Editing a minibinder against a bacterial HIT family protein

Target sequence: MPCPFCAMPVERVIAENESGFVIRDGFPVSPGHTLIIPHRHIGSFFELNQQERDDLFELLDQAKLVLDQEFKPNAYNIGINDGPAAGQTVPHLHIHLIPRFDGDMADPRGGVRYVIPEKADYWTAR

Starting design: SRERRIAVLRVRIRANRRALRKLAEILRGASERDAALLRRYMRRTRRIIRRLYRELYAAKRAQ

A model of the two together, with the target as the first chain:
């Protein structure tokens, strides 16, 4: 079966190391939205061995430094949709690095809590 | 094919060289903490580039 990350055109790759590679997301939610992806076809972060975890996090650090210079964001959301119940649609692990900019949301509070929107807000009086 | 493999290697080399140049540019303005990280990432990228050139050389010499 053709996995789009296993079949990723090499022209899309902007950085790599022994365990993975970096691309910009094809459907970015913000300027510079970046994916860190293992070379090996595995679906879950929890299937990574220790070397792969270290290598992917080095790519994440490297990508963040590049984005800091190129886009100068104010913050980042970092996340993984691990499994179909969490919204994974391509069964090949990809770490999202999403730059955030002051004013890109009227109220940015909650962040990743919005994976279940009706449970996100714990700070508003009831 | 050999020609396709050579073409892929050339693209990967160009991408890694661009990544290396970007890191070098960031290094010029970096804090001492970030400079140490950037130098480590640059060393690793240079290793990858050297490996890719060796693979390219071998592919071009194949019979």
């Amino acid at each position: 079966m053709p996995c789009p990350f296993c079949a990723m055109p090499v022209e899309r790759v902007i950085a790599e190391n022994e365990s993975g590679f970096v691309i910009r997301d094809g459907f970015p939610v913000s300027p510079g939205h970046t994916l860190i992806i293992p070379h090996r076809h595995i679906g879950s972060f929890f299937e990574l061995n220790q070397q792969e975890r270290d290598d992917l996090f080095e790519l994440l650090d490297q990508a963040k430094l590049v984005l800091d210079q190129e886009f100068k964001p104010n913050a980042y959301n970092i996340g993984i949709n691990d499994g179909p119940a969490a919204g994974q649609t391509v069964p090949h692990l990809h770490i999202h690095l999403i730059p955030r900019f002051d004013g890109d949301m009227a109220d940015p509070r909650g962040g990743v809590r919005y994976v279940i929107p009706e449970k996100a807000d714990y700070w508003t009086a009831r | 094919s050999r020609e396709r493999r050579i073409a892929v290697l050339r693209v990967r080399i160009r991408a890694n060289r661009r990544a290396l140049r970007k890191l070098a540019e960031i290094l010029r303005g970096a804090s001492e903490r970030d400079a140490a990280l950037l130098r480590r990432y640059m060393r690793r990228t240079r290793r990858i580039i050297r490996r890719l050139y060796r693979e390219l050389y071998a592919a071009k010499r194949a019979q």

The starting design, a 63-residue minibinder, laid two helices across an acidic face of the target. Its first helix reached target Val10, Glu11 and Glu16, then Gln62, Val66 and Gln69 on a target helix. Its second met that helix from Asp55 to Leu65, along with target Glu16 to Glu18. All structures and binding verdicts here were computed, not measured. Each step edited the current lead, initially the starting design, and edits always name binder residues.

Step 1. Checked Arg10Glu in silico; it looked like a wash and was not kept. Neither side chain at this first-helix position made steady contact with the target, which probably explains why reversing the charge mattered so little.

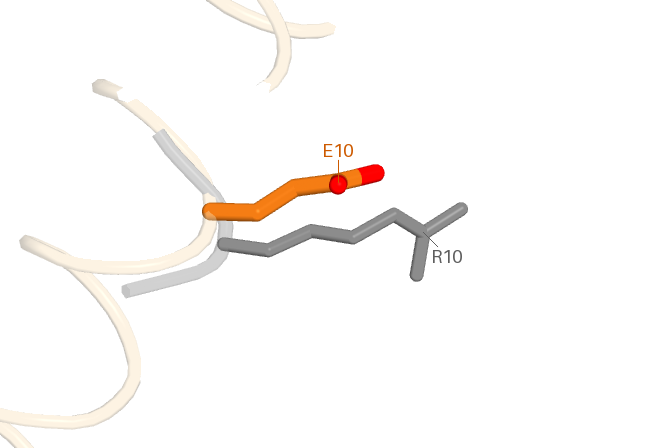
Arg10Glu, with the old side chain gray and the new one orange; target residues, blue in these close-ups, are too distant to appear. Here and below, any dashes link polar atoms that lie close in one sampled model; the text follows the consensus of the predictions, so the two can differ.

Step 2. Status of Val11Gln/Ile48Ser: predicted affinity fell below the current lead's, and both edits were dropped. Gln11 still rested on target Val10 but lost Glu11. On the second helix, Ile48 had lain against target Glu16 and Asn17, which serine only grazed. Lost nonpolar contact was a plausible cost, though neither edit was tested alone.

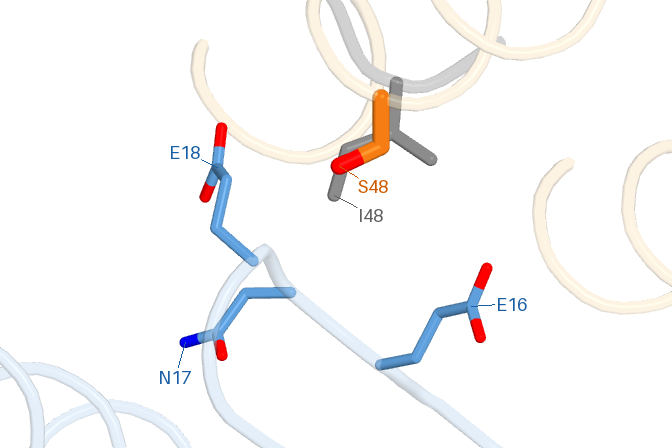
Ile48Ser with target Glu16, Asn17 and Glu18.

Step 3. After Asp34Pro/Leu38Glu, the binder was predicted to bind far more loosely, and the pair was discarded. Position 34 lost its faint touch on target Leu65, while Glu38 took the leucine's place against it. A carboxylate beside a hydrophobic side chain may have been costly, or Pro34 may have disturbed the second helix.

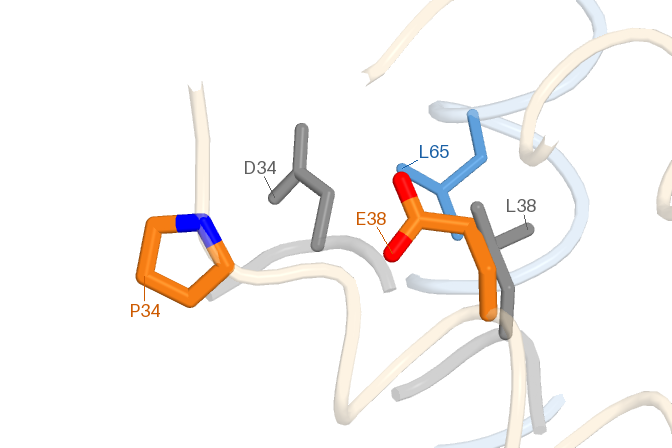
Asp34Pro and Leu38Glu with target Leu65.

Step 4. Checked Asn16Asp in silico; it looked like a large downgrade, so Asn16 stayed. Its amide had hydrogen-bonded to target Glu16. Aspartate has nearly the same shape but lacks the donor, and it brought one negative charge close to another. That exchange probably caused the drop.

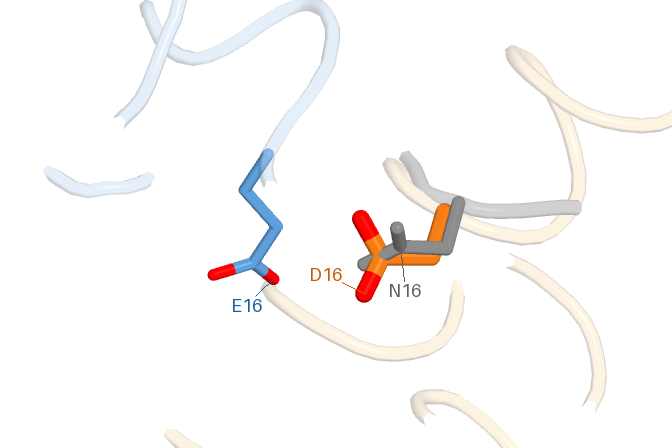
Asn16Asp with target Glu16.

Step 5. Status of Val11Ile/Arg40Tyr: predicted affinity held level, and the current lead stood. Ile11 covered target Val10 and Glu11 as valine had. Tyr40 replaced a salt bridge to target Glu58 with a hydrogen bond and packing, while binder Arg47 picked up a salt bridge to target Glu18. Together, the changes apparently added nothing.

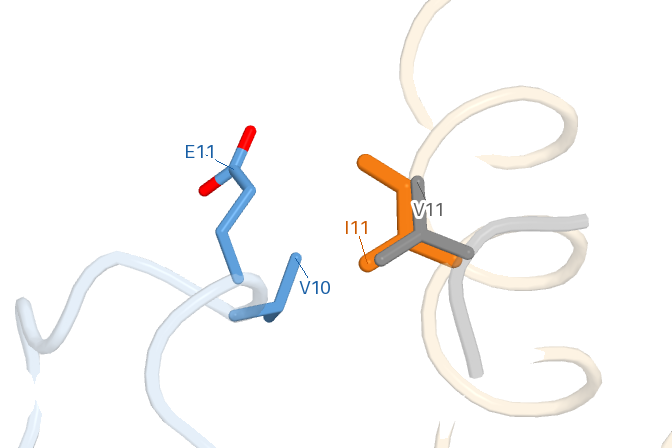
Val11Ile with target Val10 and Glu11.

Step 6. After Leu23Ile, the model suggested looser binding, so Leu23 was retained. Both isomers sat against target Gln62, but binder Tyr41 lost its contact with target Leu65 and moved its hydrogen bond from Asp61 to the Glu58 backbone. Branching nearer the main chain may have unsettled the local fit.

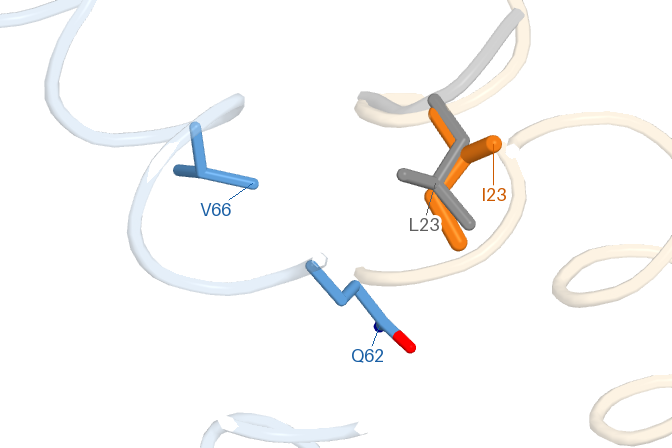
Leu23Ile with target Gln62 and Val66.

Step 7. Checked Lys22His in silico; it looked like a downgrade and was set aside. Lysine had lain along target Val66, whereas histidine hydrogen-bonded to target Gln69 instead. The rigid ring may have suited this spot poorly, but the contacts alone did not explain the loss.

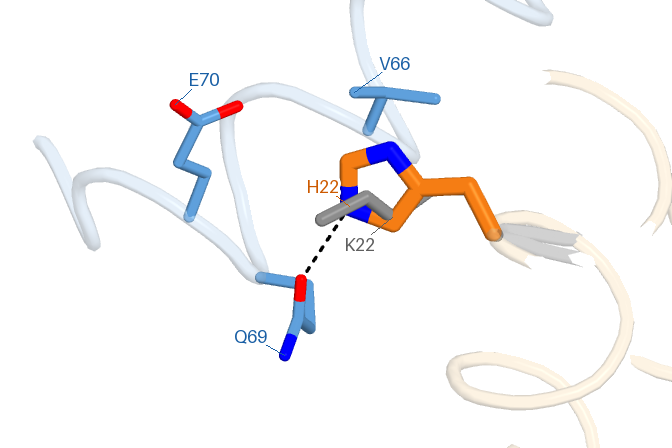
Lys22His with target Val66, Gln69 and Glu70.

Step 8. Status of Glu25Arg/Ile26Asp: predicted affinity fell steeply, and neither edit was kept. Glu25 had only brushed target Gln69, while Ile26 had nestled against Val66 and Gln69. The variant could not be placed reliably on the target. A charge on that nonpolar contact was the natural suspect, although Arg25 could have contributed.

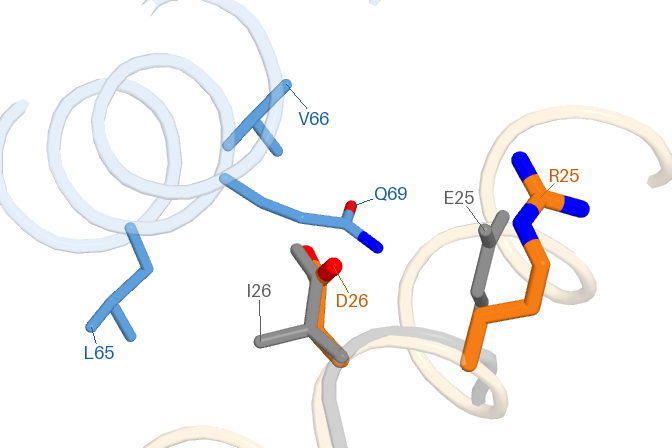
Glu25Arg and Ile26Asp laid onto the earlier design's pose, with target Leu65, Val66 and Gln69.

Step 9. After Arg40Ala, the binder was expected to bind as before, and the current lead stood. Alanine gave up the salt bridge to target Glu58 and made no lasting contact. The bridge therefore seemed dispensable, perhaps because binder Arg44 also paired with Glu58.

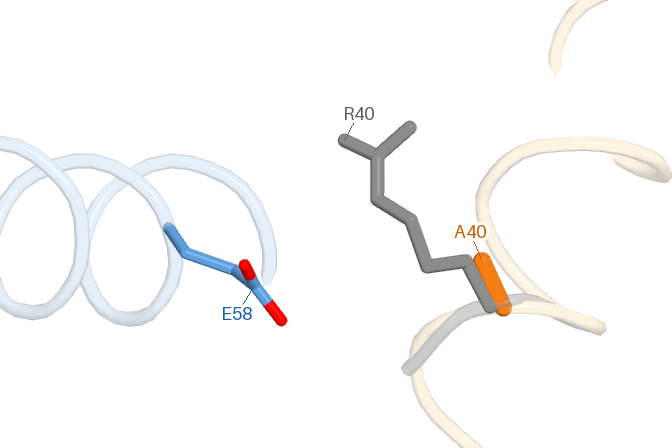
Arg40Ala with target Glu58.

Step 10. Checked Val8Thr in silico; it looked like a wash and was not adopted. Threonine, similar in shape to valine, kept the contact with target Val10. This end of the first helix apparently tolerated a hydroxyl.

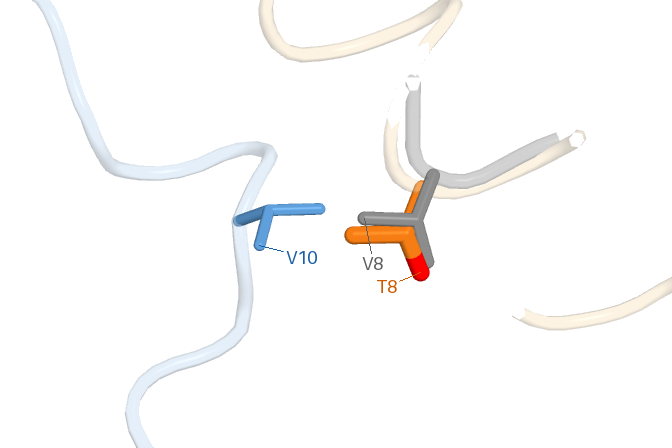
Val8Thr with target Val10.

Step 11. Status of Leu38Pro/Arg40Lys: predicted affinity was about unchanged, so the current lead remained. Lys40 preserved the salt bridge to target Glu58. Pro38 scarcely reached target Leu65, but binder Ile26 now lay against it, perhaps compensating. This suggested that losing Leu38 was not by itself the trouble in step 3.

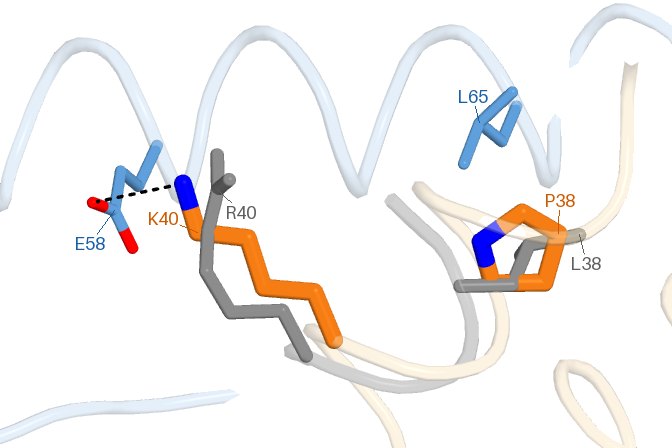
Leu38Pro and Arg40Lys with target Glu58 and Leu65.

Step 12. After Val8Ile, modelled binding stayed much the same, and Val8 was retained. The larger side chain still met only target Val10. As with threonine, the result suggested a peripheral, undemanding contact.

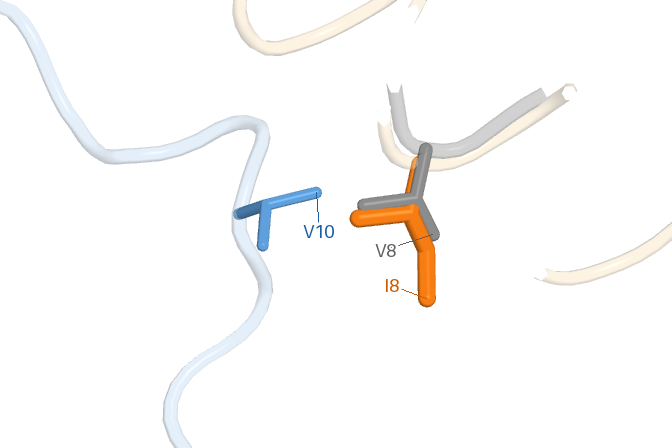
Val8Ile with target Val10.

Step 13. Checked Arg44Lys in silico; it looked like a wash and was not carried forward. Arginine had lain against target Asn17 and formed salt bridges with Glu18, Asp55 and Glu58. Lysine kept only the Glu58 bridge. A positive charge near this acidic cluster may have been enough, even without the full network.

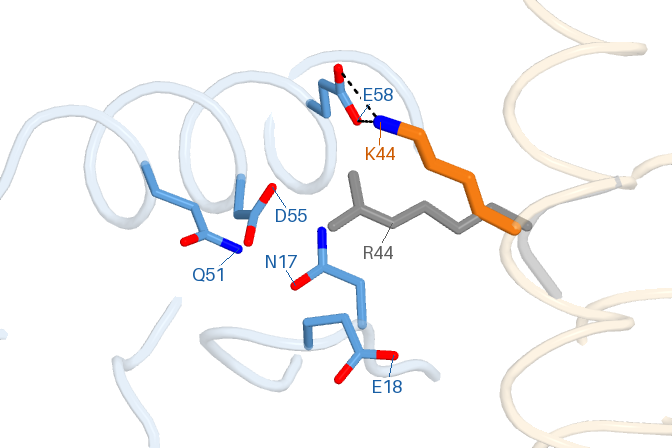
Arg44Lys with target Asn17, Glu18, Gln51, Asp55 and Glu58.

Step 14. Status of Ala19Leu: predicted affinity improved, and the variant became the current lead. Midway along the first helix, alanine had just grazed target Ile14. Leucine reached far enough to settle on Ala15 in the same target strand, probably filling spare room with nonpolar surface. Binder Asn16 stopped packing against target Glu16 but kept its hydrogen bond.

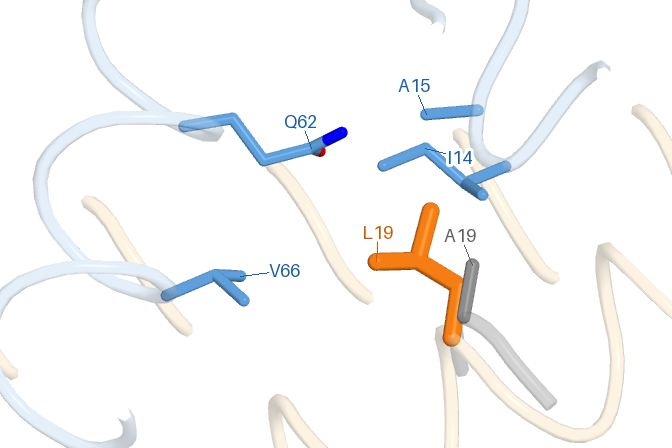
Ala19Leu with target Ile14, Ala15, Gln62 and Val66.

Step 15. After Ala15Lys/Tyr41Phe, the binder was predicted to bind tighter, and both edits joined Leu19 in the current lead. Binder Ala15 had hardly touched target Val13 and Ile14. Lys15 lay along target Glu11 and hydrogen-bonded to the backbone of Glu11 and Val13. Phe41 gave up tyrosine's hydrogen bond to target Asp61 and its contact with Glu58, but stayed against Asp61, Gln62 and Leu65. Either the new backbone bonds or the less polar ring could have supplied the gain.

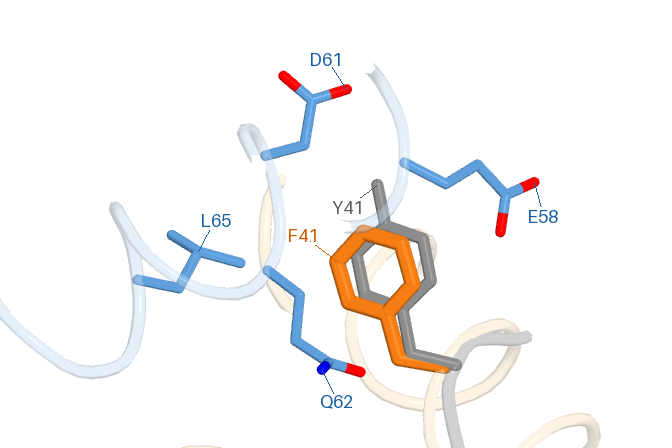
Tyr41Phe with target Glu58, Asp61, Gln62 and Leu65.

Step 16. Checked Lys22Asn in silico; it looked like a wash, and Lys22 stayed. In the current lead, lysine rested on target Val66 and also formed a salt bridge with Glu70. Asparagine lost the bridge and merely skimmed Val66. Neither contact seemed essential, so lost packing was an unlikely full explanation for step 7.

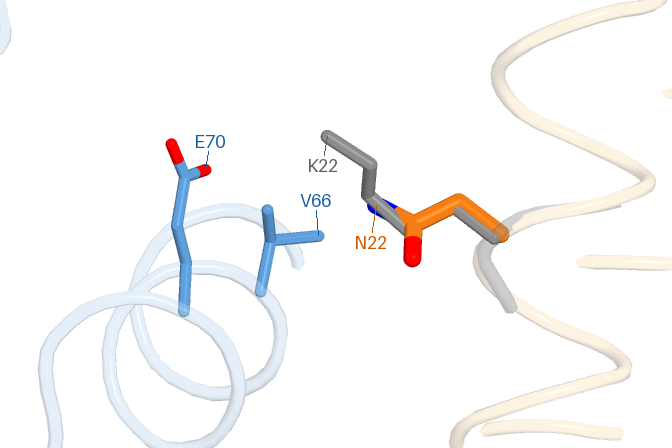
Lys22Asn with target Val66 and Glu70.

Step 17. Status of Asn16His/Lys22Met: predicted affinity dropped sharply, and both edits were rejected. His16 pressed against target Glu16 without the hydrogen bond. Met22 kept the contact with target Val66 but lost Glu70. Binder Lys15 also lost its bond to target Val13, and Arg44 its bridge to target Glu18. Steps 4 and 16 pointed toward His16 as the cause, though it was not isolated.

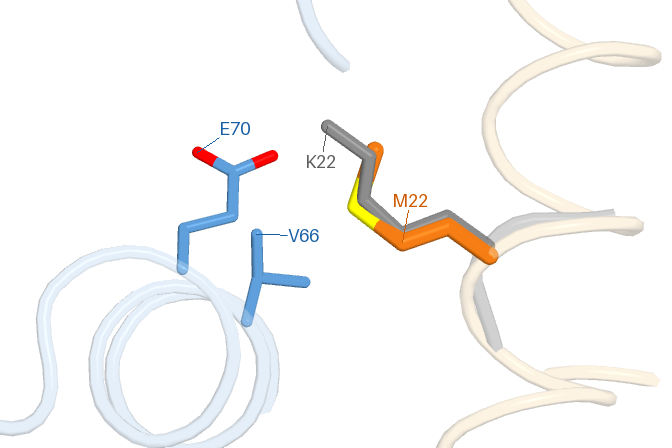
Lys22Met with target Val66 and Glu70.

The best design came from step 15 and carried Ala15Lys/Ala19Leu/Tyr41Phe. Its interface was modelled with confidence, and its predicted binding was far better than the starting design's.

Final design: SRERRIAVLRVRIRKNRRLLRKLAEILRGASERDAALLRRFMRRTRRIIRRLYRELYAAKRAQ

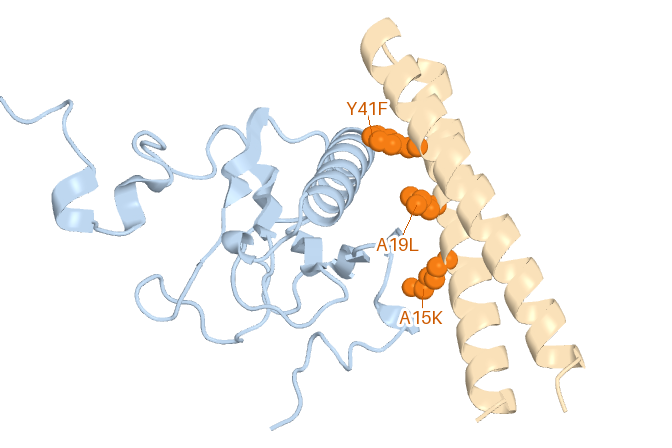
The whole final complex, with the target pale blue, the binder pale orange and the side chains that differ from the start as orange spheres.

For this target, the predictions favored nonpolar packing supported by well-placed hydrogen-bond donors. The clearest preferences on the binder were Asn16 facing target Glu16, Leu19 on target Ala15, and Leu23 against target Gln62. Lys15 at the target backbone and Phe41 beside target Leu65 were favored as a pair. Paired edits also suggested keeping hydrophobic side chains at binder positions 11, 26 and 48. Positions 8, 10 and 40 were permissive, position 44 accepted either arginine or lysine, and several salt bridges proved individually expendable.

The predictions argued against aspartate at binder position 16, histidine at 22 and isoleucine at 23. Less certainly, they disfavored histidine at 16, proline at 34, and acidic residues at 26 or 38, facing target Val66 and Leu65.